Student: Which surface of the target does this antibody Fv cover? The target is a GerMN domain-containing protein from Kutzneria albida.

Target sequence: MAEPIPCEQTREVTVEVGVYDPVRGLARTWPQDYSLSFDVTPHGDVVIRGDKAGLRGLATQLLALAESDVPPRFHFRIDDFMLELDRGSMPVRIEQRD

Starting Fv: VH: QVQLQQSGPELVRPGVSVKISCKGSGYLFKFFYIHWVKQSHAESLEWIGVIFPNLGLTNYNQKFKDKATMTVDISSSTAYLELARLTSEDSAIYYCARWELLVYAMDYWGQGTLVTVSS VL: DIVMTQTPKFLLVSAGDKVTITCKASQSVTDELTWYQQKPGQSPKLLIYYADSRYAGVPDRFTGSGYGTDFTFTISTVQAEDLAVYFCQQNSNAPLTFGGGTKVEIK

Predicted structure:
């Protein structure tokens, strides 16, 4: 007998994201203490590692881009030299299309 | 209107320290990176480093690691650059600049602070 | 550090001329290349980001192109107000580095 996926197996999560404005920009909001890194395996797989705060922080950046009325082809980069990723992490470029 | 207002010019003797301020207004100061840039000559721009006010985290150009200290006061929306043990080679215009993540560049710059180290 | 070699160092041109400035990186910066304009007595202003994208309010006569190590900045029809020093800057790797600048003067 297959186990159904009931509606109570989901939850609503609320996050605050910056509102994009062409003059004021898009505010970048990260939690105070987190770990987040991106690596590429020898097989070419992307591995995203983070604690819960880091994973929520990444989700916040993705939602900020998705919820903003930014021009197509706008993108932003997350990297370790701006201290948003753990030392040694691969940089990440996130693009919104259409 | 986004504005970065820097403190006025400094004329100092060798060996002392100076602290330059950069007050941001017209945007959410806490959530935007601030870069500091040195201009020694009209054709010479050097990146000093970056600070993220929200996290208080810094990344310095190794060249300036023992010269410069970047701090912020979020309550006053002000970034600071302290330059230690000044020599004539530290004479320059120092800029603060806001980093905009979508263009990945410095989109608004302060007016610059002239530091003159006289012997 | 990534070295940005910008040429020429100086241009003296007439209004209406085409200006071409090149910037070469010592290693690939992909499209993470920015062009700034600094008019006399002013702070730098952002013109071109991501190698070829015009910042808001920048006139159509300013264009950028390139990818990897070789980049070109062009003013199609130079105007008197374009008298400035122009800088390229890479933001692919820390430390962020600037080209040596190109001073453009108008006869």
């Amino acid at each position: 007998m297959a186990e159904p996926i009931p509606c109570e197996q989901t939850r609503e999560v609320t996050v605050e994201v910056g509102v994009y404005d062409p003059v004021r920009g898009l505010a970048r909001t990260w939690p105070q203490d987190y770990s987040l890194s991106f690596d590429v395996t020898p097989h070419g797989d992307v591995v995203i590692r983070g604690d819960k705060a880091g994973l929520r922080g990444l989700a916040t950046q993705l939602l900020a881009l998705a919820e903003s009325d930014v021009p197509p082809r706008f993108h932003f980069r997350i990297d370790d030299f701006m201290l948003e990723l753990d030392r040694g992490s691969m940089p990440v470029r996130i693009e919104q299309r259409d | 209107q986004v504005q970065l207002q820097q403190s006025g010019p400094e004329l100092v003797r060798p060996g002392v320290s100076v602290k330059i301020s950069c007050k941001g207004s017209g945007y959410l100061f806490k959530f935007f990176y601030i870069h500091w840039v040195k201009q020694s000559h009209a054709e010479s721009l050097e990146w000093i480093g970056v600070i993220f006010p929200n996290l208080g985290l810094t990344n310095y150009n190794q060249k300036f690691k023992d010269k410069a200290t970047m701090t912020v006061d979020i309550s006053s929306s002000t970034a600071y650059l302290e330059l230690a043990r000044l020599t004539s080679e530290d004479s320059a215009i120092y800029y603060c600049a806001r980093w905009e993540l979508l263009v990945y560049a410095m989109d608004y710059w302060g007016q610059g602070t002239l530091v003159t180290v006289s012997s | 550090d990534i070295v940005m070699t910008q040429t020429p160092k100086f241009l003296l041109v007439s209004a209406g001329d085409k200006v071409t400035i090149t910037c070469k990186a010592s290693q690939s910066v992909t499209d993470e290349l920015t062009w700034y304009q600094q008019k006399p007595g002013q702070s730098p202003k952002l013109l071109i980001y991501y190698a070829d994208s015009r910042y808001a309010g920048v006139p159509d006569r300013f264009t950028g192109s390139g990818y990897g190590t070789d980049f070109t900045f062009t003013i199609s029809t130079v105007q008197a107000e374009d008298l400035a020093v122009y800088f390229c800057q890479q933001n692919s790797n820390a430390p962020l580095t600037f080209g040596g600048g190109t001073k453009v003067e108008i006869k």

Tutor: It covers mostly loops, plus a few strand residues, mixing hydrophobic and charged side chains with exposed backbone. All structures and binding changes here are computed predictions for each variant, not measurements. Binder residues carry HC or LC for heavy or light chain, and all others are the target's. Numbering runs sequentially along each chain. The template is the best design so far.

Student: What happens with HC phenylalanine 52 to aspartate, HC tyrosine 104 to arginine and LC tyrosine 50 to phenylalanine?

Tutor: Predicted affinity is lower, so the template stays. HC Asp52 loses the packing against Arg28 and Trp30, and LC Phe50 loses hydrogen bonding to His75. HC Arg104 pairs with Asp79 but sits near the likewise positive Arg77. Any of these could contribute.

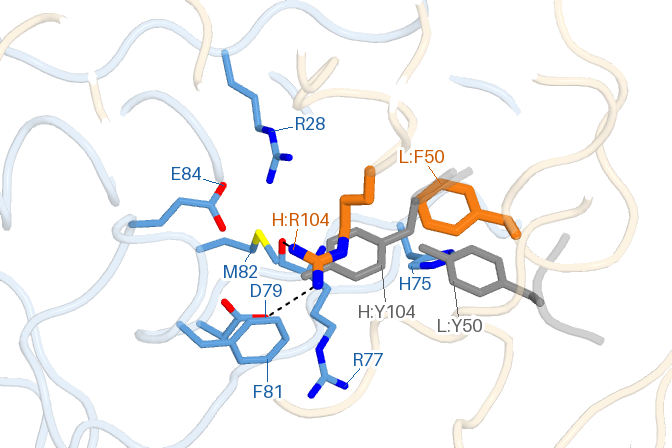
HC tyrosine 104 to arginine and LC tyrosine 50 to phenylalanine, old side chains gray and new orange, with target His75, Arg77 and Asp79 in blue. Only one of the repeated predictions is pictured each time, with dashes for its possible hydrogen bonds; the description keeps to bonds found in a majority of the models.

Student: And HC leucine 28 to methionine, HC phenylalanine 32 to tryptophan and HC glutamate 100 to glutamine?

Tutor: This candidate is expected to be a far weaker binder and is dropped. It cannot be placed reliably, so its contacts are unknown. In the template, HC Phe32 lies along Gly25 to Ala27 and HC Glu100 hydrogen-bonds to the Leu26 backbone, while HC Leu28 only grazes Ala27.

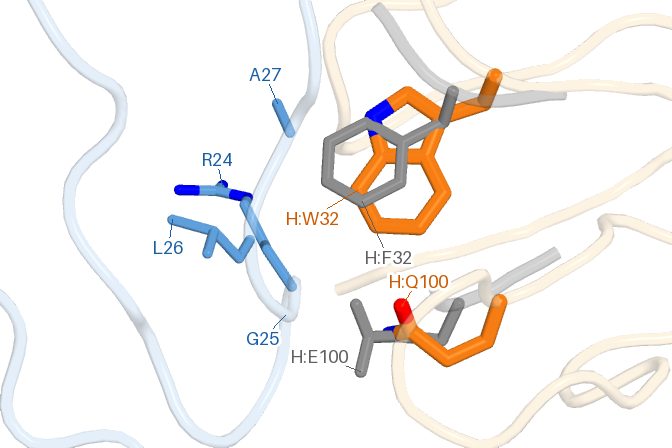
HC phenylalanine 32 to tryptophan and HC glutamate 100 to glutamine, with Arg24 through Ala27.

Student: What about HC leucine 102 and HC tyrosine 104, both to isoleucine?

Tutor: The pair is predicted to be severely damaging and is rejected, with no trustworthy binding geometry. HC Leu102 normally nestles among Tyr20, Leu26, Val70, Phe74 and Phe76, while HC Tyr104 meets Arg77 and Asp79. Isoleucine, branching nearer the backbone, may fit that hydrophobic pocket poorly, but neither mutation is isolated.

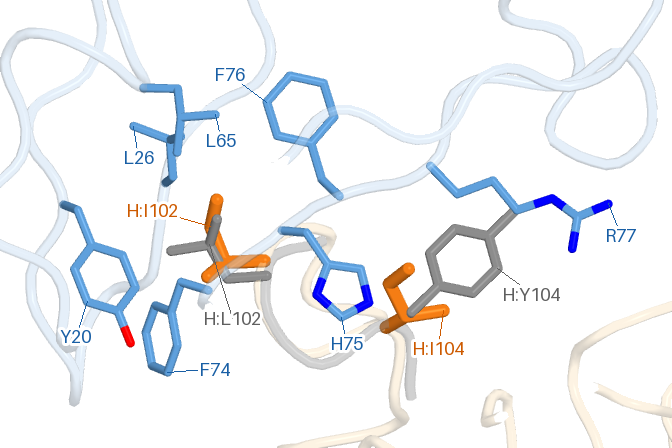
HC leucine 102 and HC tyrosine 104 to isoleucine, with Tyr20, Leu26, Phe74 and Arg77.

Student: How about HC leucine 55 to arginine with LC glutamate 32 to tyrosine?

Tutor: Predicted affinity is higher, and both enter the template. HC Leu55 rests on Gln32, whereas the longer arginine hydrogen-bonds to Tyr34 and the backbones of Tyr34 and Leu83. LC Tyr32 trades a salt bridge to Arg77 for packing against it. Either change could supply the gain.

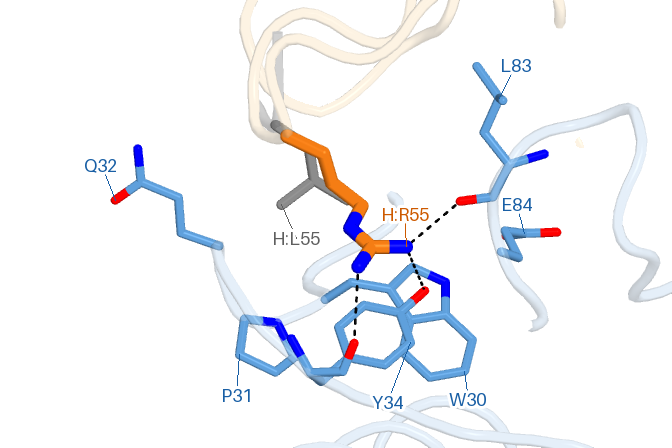
HC leucine 55 to arginine, with Gln32, Tyr34 and Leu83.

Student: And HC tyrosine 108 to histidine?

Tutor: It is predicted to be neutral and is not kept. Either ring only brushes Val23, so there is probably little to gain or lose.

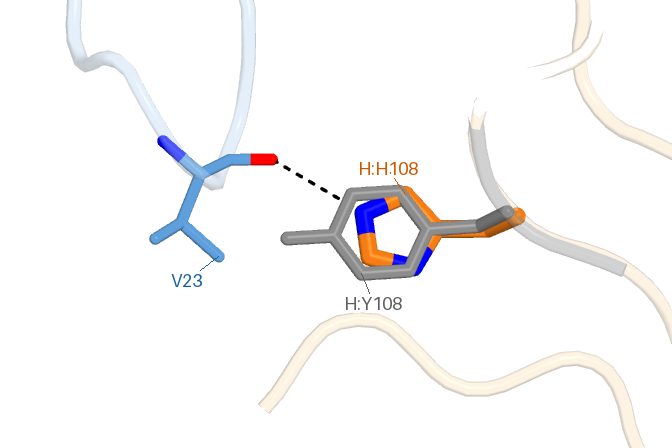
HC tyrosine 108 to histidine, with Val23.

Student: What does HC glycine 26 to serine do?

Tutor: Predicted affinity is about the same, so glycine stays. The serine's backbone hydrogen-bonds to Arg24 and HC Leu28 settles against Ala27, but these added contacts bring no clear benefit.

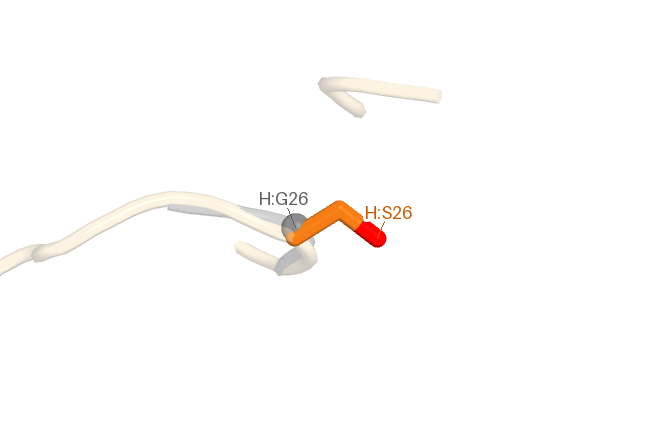
HC glycine 26 to serine, with no target residue close enough to draw.

Student: And HC histidine 35 to tryptophan, HC phenylalanine 52 to leucine and LC alanine 94 to valine?

Tutor: Together they are predicted to weaken binding and are discarded. HC Trp35 still touches Met82, and LC Val94 still touches Phe81, but HC Leu52 loses Trp30. The missing ring or crowding from the larger residues could be responsible.

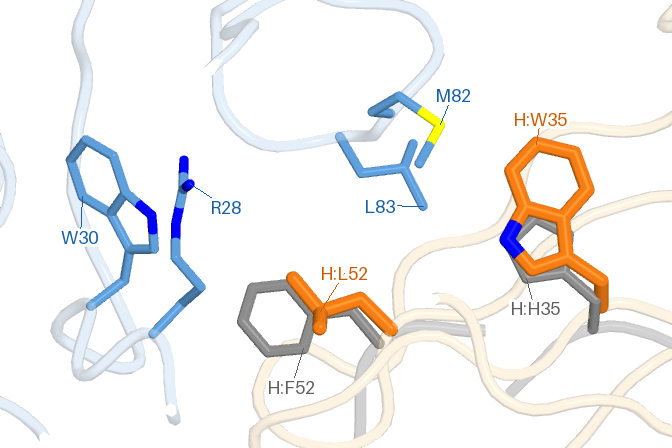
HC histidine 35 to tryptophan and HC phenylalanine 52 to leucine, with Trp30 and Met82.

Student: What about HC tyrosine 104 to methionine with LC tyrosine 50 to threonine?

Tutor: These are predicted to be tolerated, leaving the template unchanged. HC Met104 lies against His75 and Arg77 without the Asp79 hydrogen bond, and LC Thr50 hardly reaches His75. Neither tyrosine appears essential in this combination.

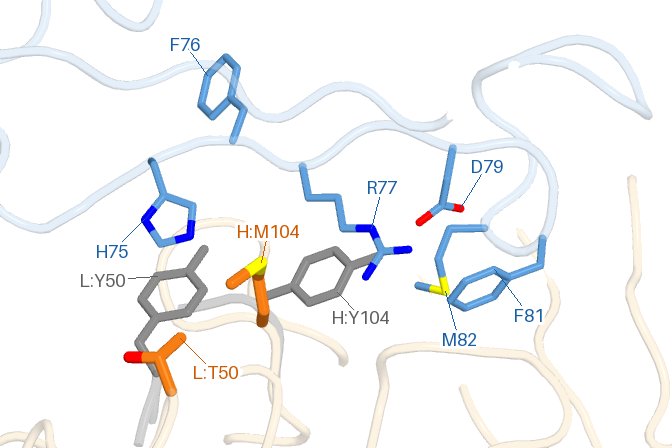
HC tyrosine 104 to methionine and LC tyrosine 50 to threonine, with His75, Arg77 and Asp79.

Student: And HC tyrosine 104 to aspartate alone?

Tutor: That is predicted to be neutral, so tyrosine remains. Aspartate gives up the Arg77 packing and Asp79 hydrogen bond, while the LC Asn91 backbone gains a bond to Arg77. Such tolerance suggests that HC position 102 is the likelier problem in the isoleucine pair.

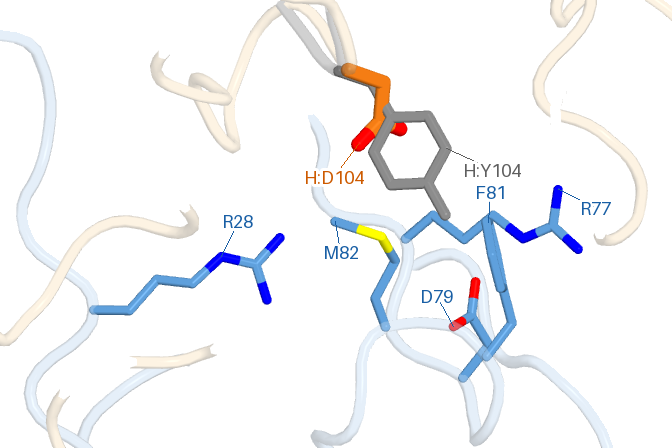
HC tyrosine 104 to aspartate, with Arg28, Arg77 and Asp79.

Student: How do HC phenylalanine 32 to isoleucine and HC glutamate 100 to tryptophan fare?

Tutor: Predicted affinity is far lower, and the template stands. No dependable arrangement emerges. Changing these positions together again costs heavily, suggesting that their fit along Gly25 to Ala27 anchors the binder.

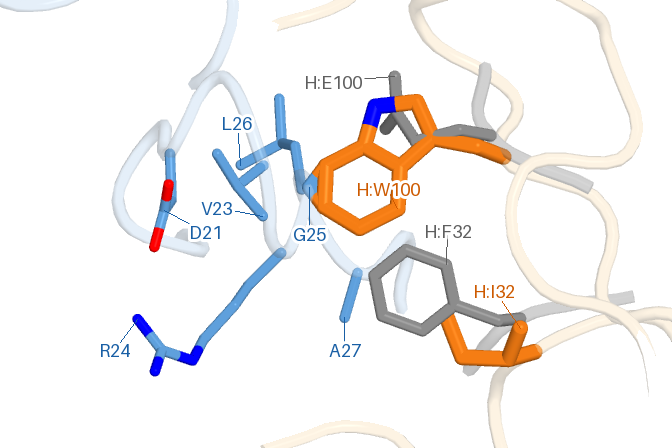
HC phenylalanine 32 to isoleucine and HC glutamate 100 to tryptophan, with Gly25, Leu26 and Ala27.

Student: What about HC asparagine 54 to tyrosine, with HC leucines 101 and 102 to phenylalanine?

Tutor: This candidate is expected to be a stronger binder and becomes the template. HC Tyr54 exchanges a hydrogen bond to the Trp30 backbone for packing against Pro31 and Gln32, and its backbone bonds to Gln32. HC Phe101 keeps Arg28 and adds Met82 and Glu84. HC Phe102 keeps its pocket contacts and adds Leu65 and Val70. The rings plausibly fill space better, though none earns individual credit.

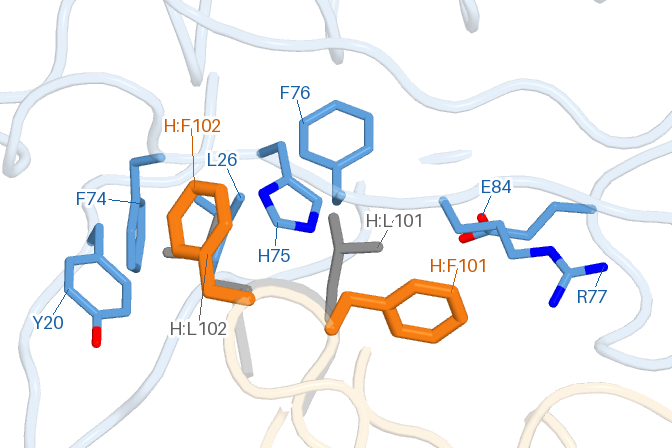
HC leucines 101 and 102 to phenylalanine, with Tyr20, Leu26, Phe74 and Glu84.

Student: And HC glutamate 100 to tyrosine alone?

Tutor: It is predicted to be deleterious, so glutamate stays. Tyrosine preserves the Gly25 and Leu26 contacts, but HC Phe32 loses Gly25, HC Val2 loses Val23, and HC Phe31 loses its backbone bond to Arg28. Despite gains elsewhere, the bulkier residue may unsettle its neighbors.

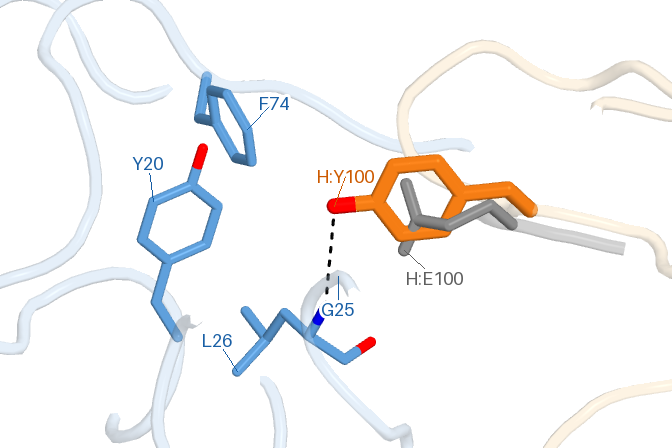
HC glutamate 100 to tyrosine, with Gly25 and Leu26.

Student: What happens with LC tyrosine 50 to isoleucine and LC alanine 94 to methionine?

Tutor: They are predicted to weaken binding, and neither is kept. LC Ile50 touches His75 but loses the hydrogen bond, while LC Met94 stays against Phe81. HC Tyr33 and HC Phe52 both lose Arg28, hinting at a wider shift, though the cause is unclear.

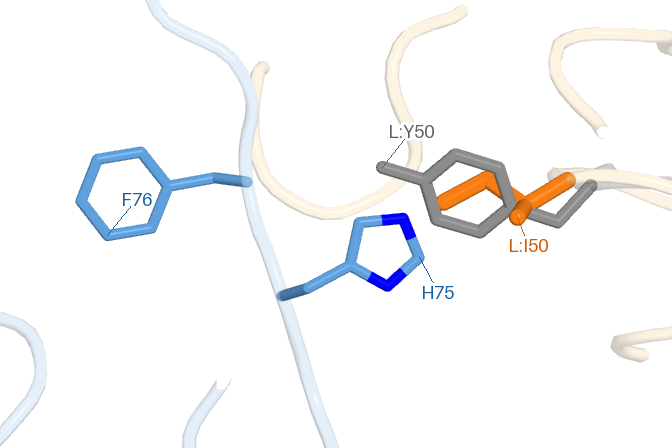
LC tyrosine 50 to isoleucine, with His75 and Phe76.

Student: And HC phenylalanine 31 to leucine, HC phenylalanine 52 to tyrosine and HC arginine 55 to glutamine?

Tutor: That combination is predicted to be strongly deleterious and is dropped. HC Leu31 loses the hold on Ala27 through Thr29, and HC Tyr52 loses Arg28. HC Gln55 bonds to the Pro31 and Gln32 backbones but no longer reaches Tyr34 or Leu83. These losses may add up.

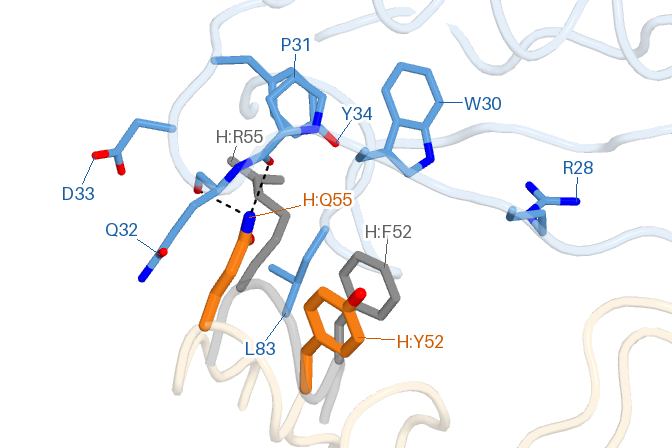
HC arginine 55 to glutamine and HC phenylalanine 52 to tyrosine, with Arg28, Gln32, Tyr34 and Leu83.

Student: What does HC tyrosine 33 to arginine do?

Tutor: It is predicted to strengthen binding and joins the template. Arginine keeps the hydrogen bond to the Met82 backbone and forms a salt bridge with Glu84, while giving up packing against Arg28 and Leu83. The charges match, but the gain could also come from removing the ring and letting neighbors resettle.

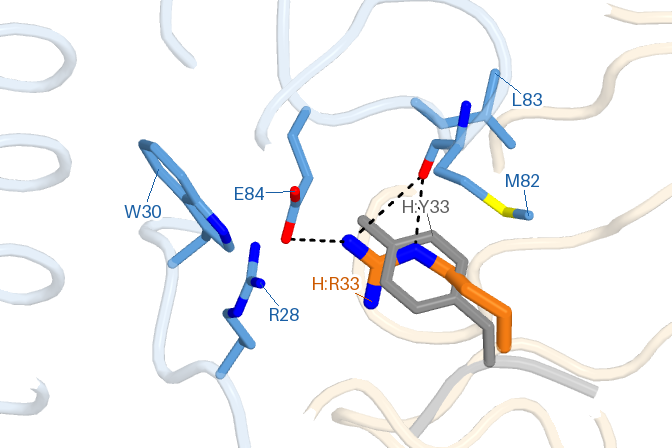
HC tyrosine 33 to arginine, with Arg28, Met82 and Glu84.

Student: And HC arginine 33 to leucine?

Tutor: Predicted affinity is essentially unchanged, so arginine stays. Leucine rests against Met82 with neither the salt bridge nor the backbone bond, so charge pairing appears optional here.

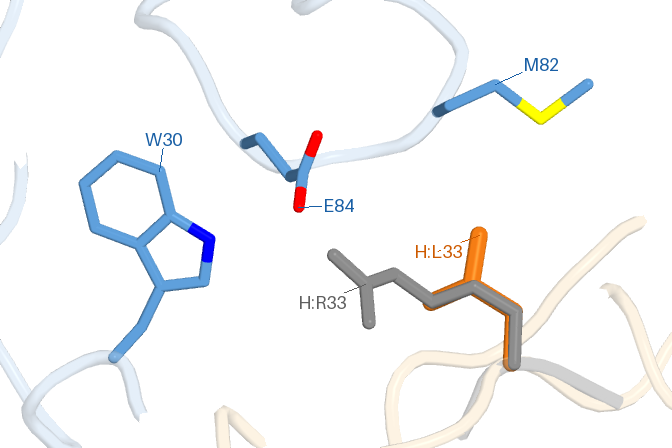
HC arginine 33 to leucine, with Met82 and Glu84.

Student: How about LC serine 53 to glutamine?

Tutor: The mutation is predicted to be neutral and is not adopted. Serine only skims Arg73, and glutamine makes no lasting contact. The LC Asp52 salt bridge to Arg73 and the LC Tyr32 hydrogen bond to His75 disappear without evident cost.

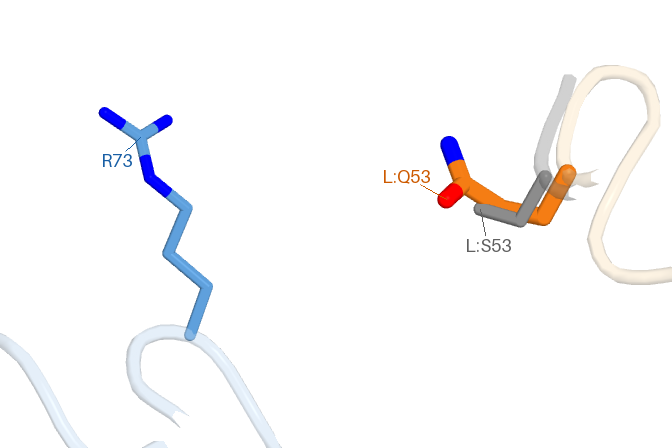
LC serine 53 to glutamine, with Arg73.

Student: Which design is best overall?

Tutor: The template carrying HC Arg33, HC Tyr54, HC Arg55, HC Phe101, HC Phe102 and LC Tyr32. Its predicted affinity is far higher than the starting design's, and its interface is modelled with confidence.

Final Fv: VH: QVQLQQSGPELVRPGVSVKISCKGSGYLFKFFRIHWVKQSHAESLEWIGVIFPYRGLTNYNQKFKDKATMTVDISSSTAYLELARLTSEDSAIYYCARWEFFVYAMDYWGQGTLVTVSS VL: DIVMTQTPKFLLVSAGDKVTITCKASQSVTDYLTWYQQKPGQSPKLLIYYADSRYAGVPDRFTGSGYGTDFTFTISTVQAEDLAVYFCQQNSNAPLTFGGGTKVEIK

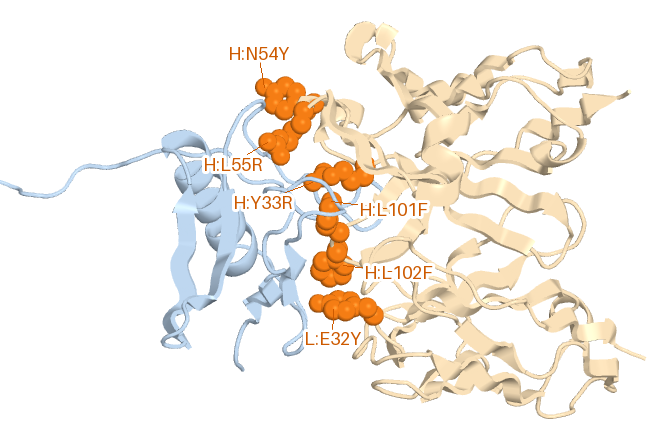
The whole final complex, target pale blue and binder pale orange, with side chains that differ from the start as orange spheres.

Student: So what does this target want from a binder?

Tutor: The predictions favor aromatic packing against its loops, supported by hydrogen bonds to exposed backbone. HC Phe31, HC Phe32 and HC Glu100 hold Gly25 through Thr29, and HC Phe52 covers Trp30 and Leu83. Three rings are favored as a set: HC Phe102 in the pocket by Tyr20 and Phe74, HC Phe101 against Arg28 and Met82, and HC Tyr54 on Pro31. So is the pairing of a long hydrogen-bond donor, HC Arg55, near Tyr34 with LC Tyr32 on Arg77. At HC position 33, arginine is favored over tyrosine, and leucine does about as well.

HC positions 26, 104 and 108 and LC position 53 accept some variation. The predictions argue against a bulky ring at HC position 100, and especially against changing it together with HC Phe32. Replacing HC Phe31 or HC Phe52, enlarging LC Ala94 and placing isoleucine at HC position 102 also look unfavorable, though that evidence comes only from combined mutations.